# Fitting a helical minibinder to a nucleotidyl transferase domain

A protein surface that mixes oily side chains, charged groups and exposed backbone poses an awkward chemical problem. Covering the oily parts is favorable, but any polar group buried along the way gives up its water and needs a new partner. The surface here belongs to a polymerase nucleotidyl transferase domain-containing protein from the Patescibacteria group.

Target sequence: MDLQTIKQQALPVLKKHRVSRAAVFGSAVQGEMTAESDVDFLVELPNDVHGFDYIALKLDLEDELKKSLGRDVDVVEYKLIKPSLKSYILPTQMPIY

The starting minibinder, 74 residues long: DFNDFIKYLLEEIEKGKKFTKEEAKDKTKELDKAFKYYIKKLKKEGKITEEEEKYYESIVDRIKKKIEEKAENQ

The two are predicted to dock like this:
């Protein structure tokens, strides 16, 4: 599965959940992706969603992306990237929007 | 509070924490006990509907499944 297909299939799910910024990172961007590789997403979630609704949003987003792409995904928020990994992850991301 | 506990557990899983099957069992039991206490408190205070309780329970069940899945490959 190539990056353009990942973008096309992920975009409607991301928009449905009001994700304001999204990118792909990791093996999919670095040309190391296999048929069994997870797809790693960076996202910015709405800031007006709290508590259980916030948790549900993350779980629903992962489940719907998994269903749309037909493979496991990891969703990482931009604000939760470990500081030690920012210098590696952010320059290698491929923005979706 | 309980929402922060759940958020913390999900974030630890995202950071690659591996659970043994025993750790997963202990954490899901801990989660169930904490959830029941939280719901009982909200019911006593009149702050939760039956629909809201079912919603929260479904979210807790999904988190428990995620913990168990991460332990499966030990």
């Amino acid at each position: 599965m190539d990056l353009q297909t990942i973008k096309q299939q992920a975009l409607p799910v991301l928009k449905k959940h009001r994700v304001s910024r999204a990118a792909v990172f990791g093996s999919a961007v670095q040309g190391e992706m296999t048929a069994e590789s997870d797809v790693d997403f960076l996202v910015e979630l709405p800031n007006d969603v709290h508590g259980f609704d916030y948790i549900a949003l993350k779980l629903d987003l992962e489940d719907e992306l998994k269903k749309s792409l037909g493979r496991d995904v990891d969703v990482v928020e931009y604000k939760l990237i470990k500081p030690s990994l920012k210098s590696y992850i952010l320059p290698t991301q491929m923005p979706i929007y | 509070d309980f929402n922060d506990f759940i958020k913390y557990l999900l974030e630890e899983i995202e950071k690659g924490k591996k659970f043994t099957k025993e750790e997963a069992k202990d954490k899901t039991k801990e989660l169930d006990k904490a959830f029941k206490y939280y719901i009982k408190k909200l019911k006593k205070e009149g702050k939760i509907t039956e629909e809201e309780e079912k919603y929260y329970e479904s979210i807790v069940d999904r988190i428990k499944k995620k913990i168990e899945e991460k332990a499966e490959n030990q």

All structures and binding effects here are computed rather than measured, so they may be mistaken. Each trial mutates the incumbent, the best binder so far, and is judged against it.

## Positions across the helical bundle

Should we expect Leu10Lys, in the binder's first helix, to boost binding? No, a decline is predicted. Neither the starting design nor the mutant can be placed reliably on the target, so contacts cannot explain the result. Trading a hydrophobic side chain for a charged one may be costly here, and the starting design remains the incumbent.

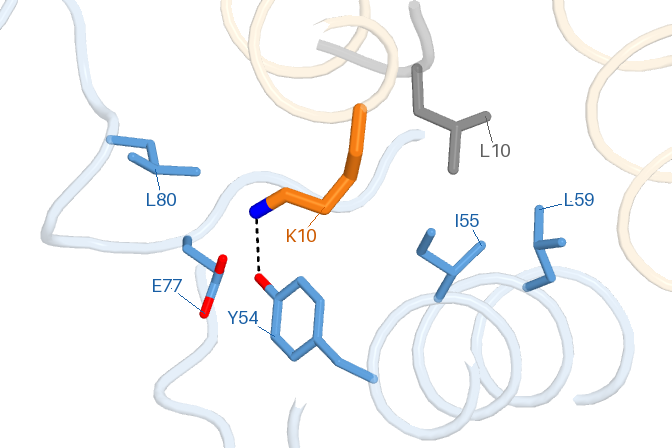
Leu10Lys, with the old side chain in gray, the new one in orange, and target Tyr54, Ile55, Leu59, Glu77 and Leu80 in blue. In every panel, a dashed line is a polar contact in that particular model; the text counts only contacts that most of the models share.

Are Ile59Val and Arg62Lys, both in the third helix, expected to increase affinity? No, a decrease is expected. Both are conservative, one shortening a branched side chain and the other preserving a positive charge. With the binding mode still uncertain, neither can be singled out.

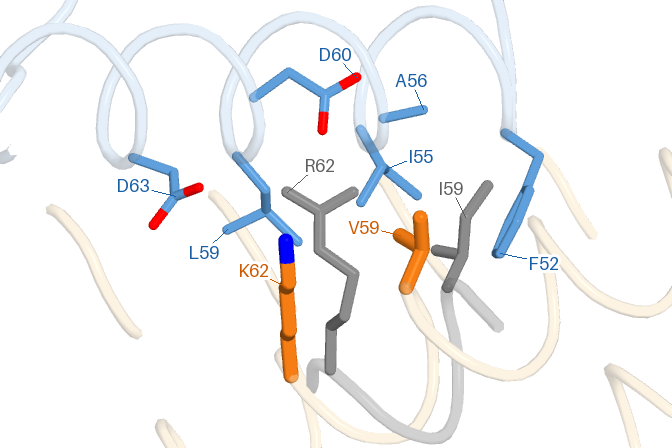
Ile59Val and Arg62Lys beside target Phe52, Ile55, Ala56, Leu59, Asp60 and Asp63.

Does binding survive Phe2Trp and Ile6Met in the first helix, together with Tyr56Trp in the third? No, it weakens in the prediction. The tryptophans add bulk that may be hard to accommodate, but there is no dependable pose to confirm this.

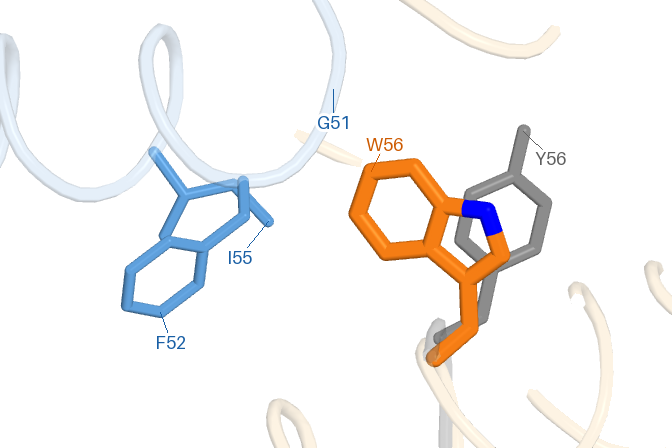
Tyr56Trp near target Gly51, Phe52 and Ile55, with the old binder laid onto the new pose.

What impact does Phe2Ile have on binding strength? Predicted strength is essentially unaffected. An aliphatic side chain replaces a ring at the start of the first helix, the binder's placement stays unresolved, and the mutation is not kept.

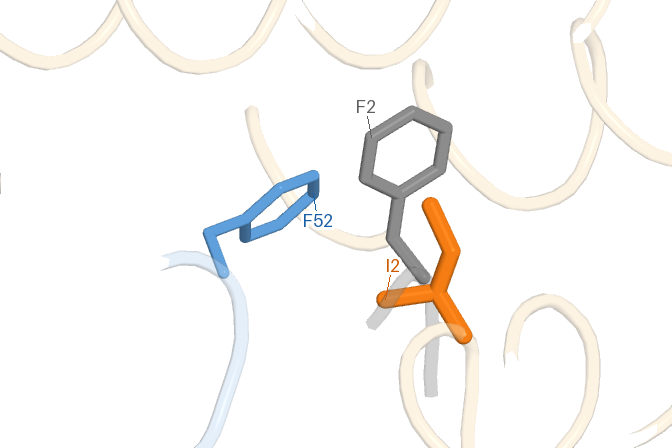
Phe2Ile beside target Phe52.

Would Tyr38Phe in the second helix, with Tyr56Asn in the third, hurt how the binder sticks? Yes, the pair is predicted to hurt. One mutation removes a hydroxyl and the other replaces an aromatic ring with a small amide. Lost packing is a possible cause, though no trustworthy contacts show it.

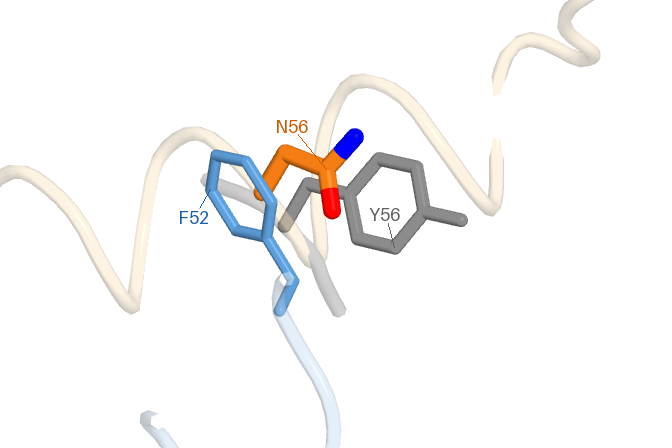
Tyr56Asn beside target Phe52.

Are Glu11Gln, Lys15Ala and Arg62Gln likely to harm the interaction? Yes, harm is predicted. Each removes a charge, from the first helix or the third, and the binder still finds no clear resting place that would reveal which matters.

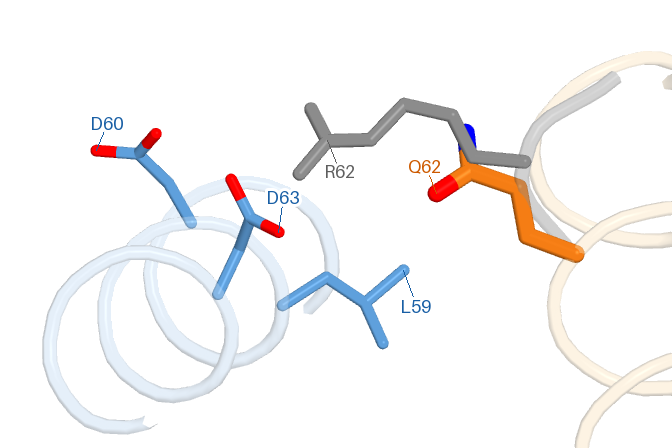
Arg62Gln near target Leu59, Asp60 and Asp63.

Should we expect a boost from Asn3Ala and Glu11Leu in the first helix, plus Tyr55Ala in the third? No, expect a decline. All three strip away polar groups, and the last also removes a ring. The modelled complex is too uncertain to apportion the loss.

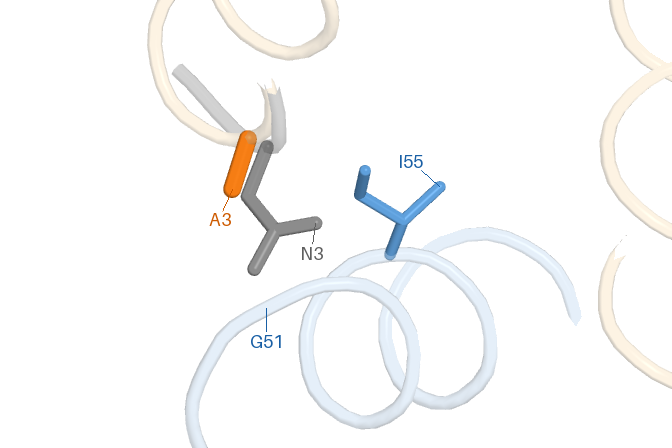
Asn3Ala near target Gly51 and Ile55, with the old binder superimposed on the new pose.

## Around the second and third helices

Is Tyr56Met expected to raise affinity for the target? No, little change is expected. The flexible methionine, in the third helix, does rest against target Phe52 in the model. That contact brings no clear advantage, and the incumbent keeps its tyrosine.

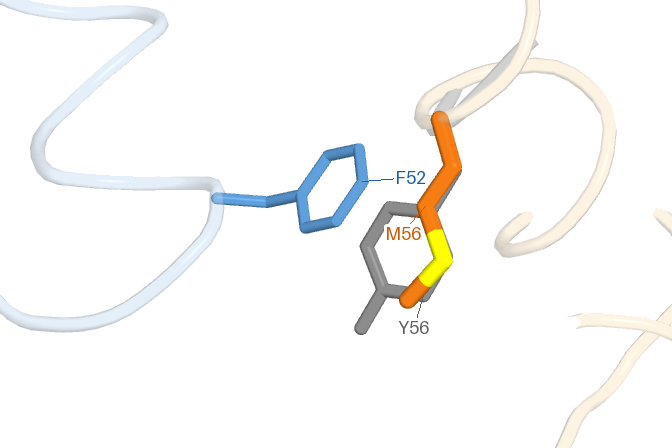
Tyr56Met beside target Phe52.

Does binding come through Tyr55Ile intact? No, it is predicted to weaken. This third-helix position loses its ring and its hydrogen-bonding hydroxyl. Because the mutation comes alone, tyrosine appears preferable to isoleucine here, although the uncertain pose leaves the reason open.

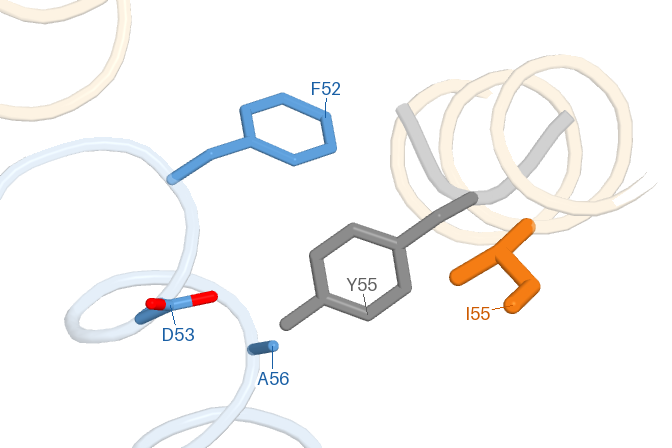
Tyr55Ile near target Phe52, Asp53 and Ala56.

How does Arg62Ile affect binding strength? Computed strength decreases. A long, positive side chain on the third helix becomes short and nonpolar. It may have been reaching a polar partner, but neither design is placed firmly enough to tell.

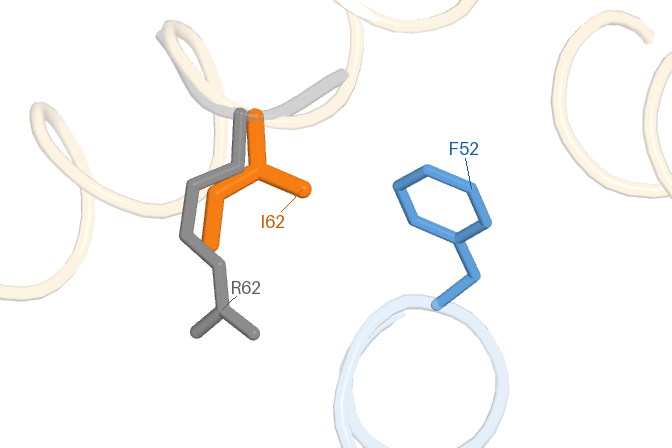
Arg62Ile with target Phe52, the old binder laid onto the new pose.

Would Arg62Ile hurt the binder's hold when paired with Glu11Asp? Yes, this is also predicted to hurt. Shortening the acidic side chain in the first helix does not make up for losing the arginine, and again there are no reliable contacts to interpret.

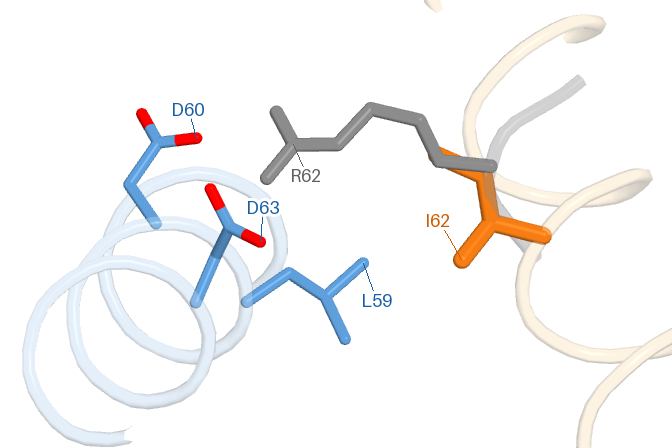
Arg62Ile near target Leu59, Asp60 and Asp63.

Is Ala34Lys, in the second helix, likely to damage the interaction? No, the predicted interaction stays about the same. Tolerance of a much larger, charged residue suggests a position with room around it. The binding mode remains unsettled and alanine is retained.

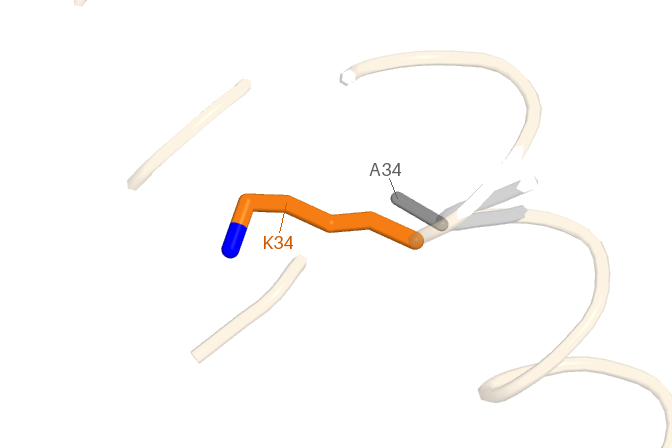
Ala34Lys, with no target residue close enough to be drawn.

Should Tyr56Trp and Ile59Leu be expected to boost binding? No, expect it to fall. They enlarge a ring and move a side chain's branch point in the third helix, with no well-defined complex to explain the effect. The starting design is still the incumbent.

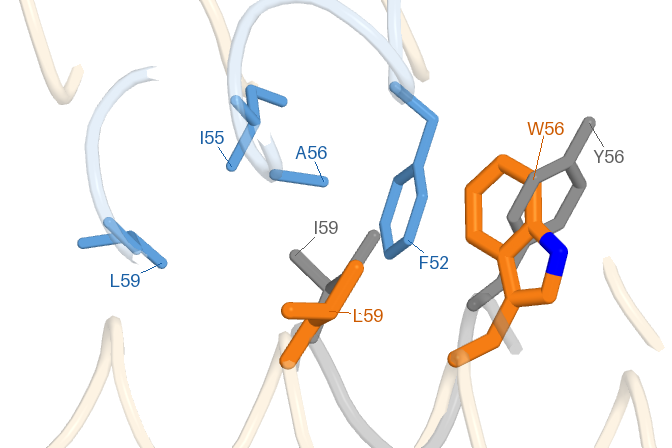
Ile59Leu and Tyr56Trp beside target Phe52, Ile55, Ala56 and Leu59.

## The first helix and the target's helical face

Is Asn3Ile expected to increase the binder's affinity? Yes, an increase is expected, and this design becomes the incumbent. Where the asparagine version had no reliable placement, binder Ile3 now lies against target Gly51 and Phe52, at the junction of a loop and a helix.

Glycine leaves room for a close approach, and phenylalanine offers a broad nonpolar face. Isoleucine plausibly covers that patch better than asparagine, whose amide needs hydrogen-bond partners when it leaves water.

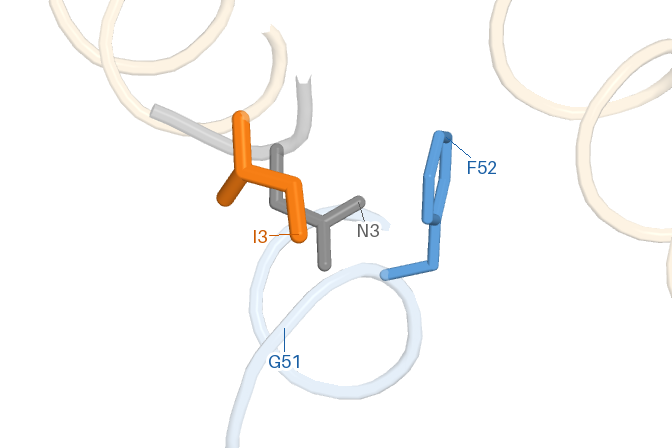
Asn3Ile beside target Gly51 and Phe52.

Does binding survive Ile6Leu and Leu10Ser intact? Yes, and it is predicted to improve greatly, so both are carried forward. Binder Leu6 nestles against target Phe52 and Ile55, just as the isoleucine did. Position 10 changes roles: leucine leaned on target Ile55, whereas serine forms a hydrogen bond with target Lys58.

Elsewhere, binder Glu14 comes against target Glu77 and binder Ile63 against target Leu59, while binder Lys7 leaves target Ile55. The small serine may let the helix settle more comfortably while giving the target's lysine a polar partner. This trial cannot divide the credit between the two mutations.

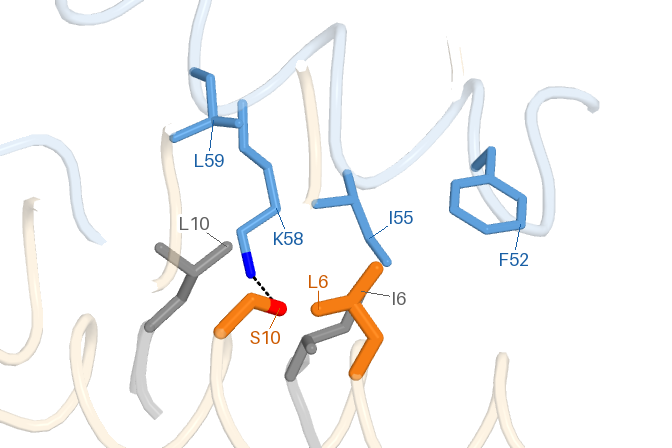
Ile6Leu and Leu10Ser with target Phe52, Ile55, Lys58 and Leu59.

What is the impact of Phe2Met, Leu6Glu and Glu11Gln on binding strength? Predicted strength drops sharply, and the incumbent stands. Binder Phe2 had touched target Phe52 and binder Glu11 had touched target Leu80, but neither replacement holds a consistent contact. Binder Glu6 meets target Gly51 in place of Phe52 and Ile55.

The whole binder shifts. Its Ile3 leaves target Gly51 and Phe52, and its Lys7 leaves target Tyr54. Binder Phe5 and Leu9 move onto target Phe52, with Leu9 also reaching target Ile55. A reasonable inference is that a carboxylate at position 6 is unwelcome on this oily patch, though the other mutations may contribute.

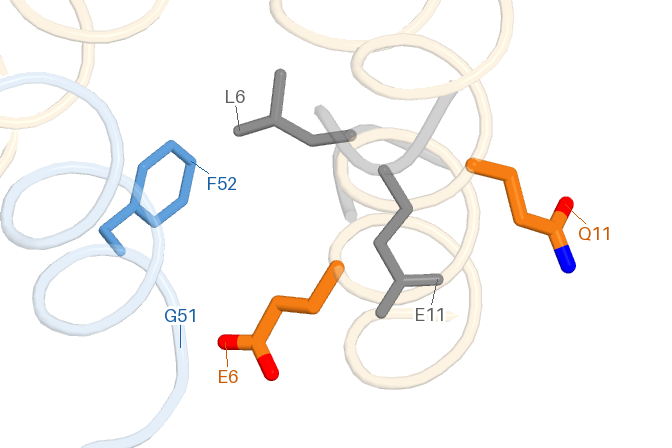
Leu6Glu and Glu11Gln with target Gly51 and Phe52, the old binder superimposed on the new pose.

Would Ser10Leu with Tyr56Gln hurt how the binder sticks? Yes, they are predicted to hurt, and neither is kept. Binder Leu10 presses against target Ile55 and Lys58, but its side chain cannot make serine's hydrogen bond. Binder Gln56 still touches target Phe52, as the tyrosine did.

Binder Lys7 returns to target Ile55 and binder Glu14 loses its packing against target Glu77, undoing some of the changes that arrived with serine. This points toward position 10 as the cause, without isolating it.

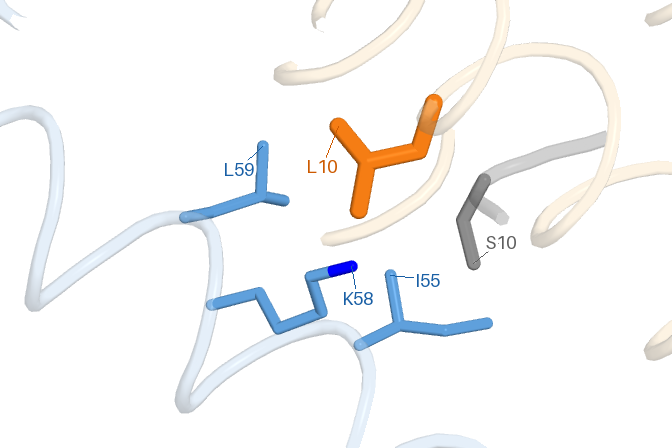
Ser10Leu beside target Ile55, Lys58 and Leu59.

## The first helix and the target's strand

Are Glu11Gln, Glu14Ser and Lys15Leu likely to hurt the interaction? No, they are predicted to help, and all three enter the incumbent. Binder Gln11 keeps the glutamate's contact with target Leu80, adds target Val76, and forms a hydrogen bond to the backbone of target Glu77. Binder Leu15 rests on target Val76, where lysine only grazed target Leu80 and Lys82.

Position 14 involves a trade. Glutamate made a salt bridge with target Lys58, lay against target Val76, Glu77 and Leu80, and bonded to the backbone of that Glu77, but it also held its negative charge near the same acidic residue. Serine instead forms hydrogen bonds with target Lys58, Glu62 and the backbone of Val75.

Binder Tyr8 also gains contact with target Leu80, and the backbone of binder Ser10 bonds to target Lys58, while binder Ile63 loses target Ile55 and Leu59. Relieving charge repulsion while satisfying the strand's backbone may explain the gain. No single mutation can claim it, and Glu11Gln also appeared in two losing combinations.

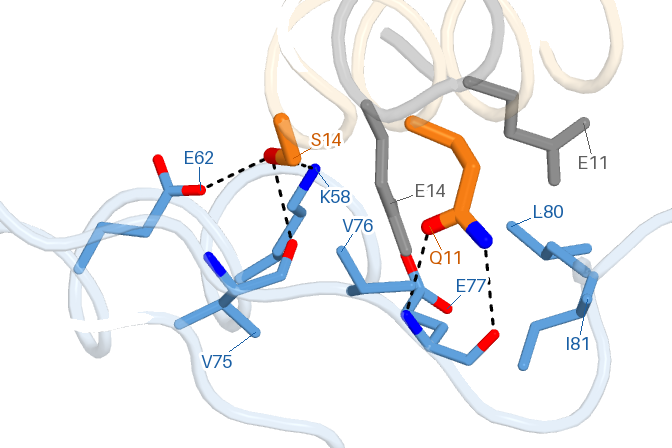
Glu14Ser and Glu11Gln among target Lys58, Glu62, Val75, Val76, Glu77, Leu80 and Ile81.

Should we expect Asp1Ser, Ile13Leu and Tyr56Gln to boost binding? No, expect no real change, so the incumbent stays. Neither residue at the binder's amino terminus holds a lasting target contact, and either side chain at position 13 only brushes target Asp74. Binder Gln56 keeps contact with target Phe52.

New contacts from binder Lys7 to target Ile55 and binder Ile63 to target Leu59 bring no evident benefit. That Tyr56Gln is tolerated here strengthens the suspicion that Ser10Leu caused the earlier decline.

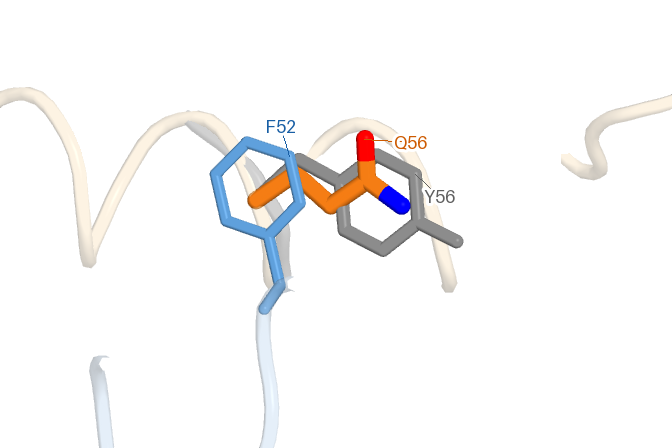
Tyr56Gln beside target Phe52.

## The whole interface

The best design carries Asn3Ile, Ile6Leu, Leu10Ser, Glu11Gln, Glu14Ser and Lys15Leu. It is predicted to bind far better than the starting design, and its interface is modelled with confidence.

Final sequence: DFIDFLKYLSQEISLGKKFTKEEAKDKTKELDKAFKYYIKKLKKEGKITEEEEKYYESIVDRIKKKIEEKAENQ

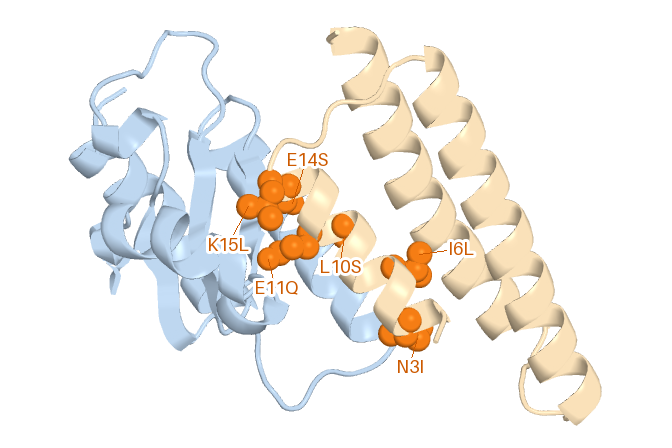
The final complex, with the target in pale blue, the binder in pale orange, and side chains that differ from the start as orange spheres.

The predictions favor a hydrophobic cover over target Phe52 and Ile55. Binder Phe2, Ile3, Leu6, Tyr38, Tyr56, Ile59 and Val60 gather around the phenylalanine, with Leu6 and Ile59 also reaching the isoleucine. Position 3 gives the clearest evidence for a nonpolar side chain, while position 56 appears to tolerate methionine or glutamine.

Farther along the first helix, they favor neutral hydrogen-bonding residues: small serines at binder positions 10 and 14 beside target Lys58, and glutamine at 11 against the strand's backbone. Binder Leu15 and Tyr8 flank these bonds by covering target Val76 and Leu80, respectively.

The third helix matches the target's acidic residues. Binder Tyr55 forms a hydrogen bond with target Asp53, binder Arg62 makes salt bridges with target Asp60 and Asp63, and binder Lys66 pairs with target Glu62. These contacts may explain why every trial that replaced binder Tyr55 or Arg62 fared worse, although the lysine substitution at 62 kept its charge and came with another mutation.

The predictions therefore favor keeping that tyrosine and arginine. More tentatively, since the evidence comes mostly from combined mutations, they favor avoiding a charge at binder position 6, a large side chain at 10, and an acid at 14 beside target Glu77.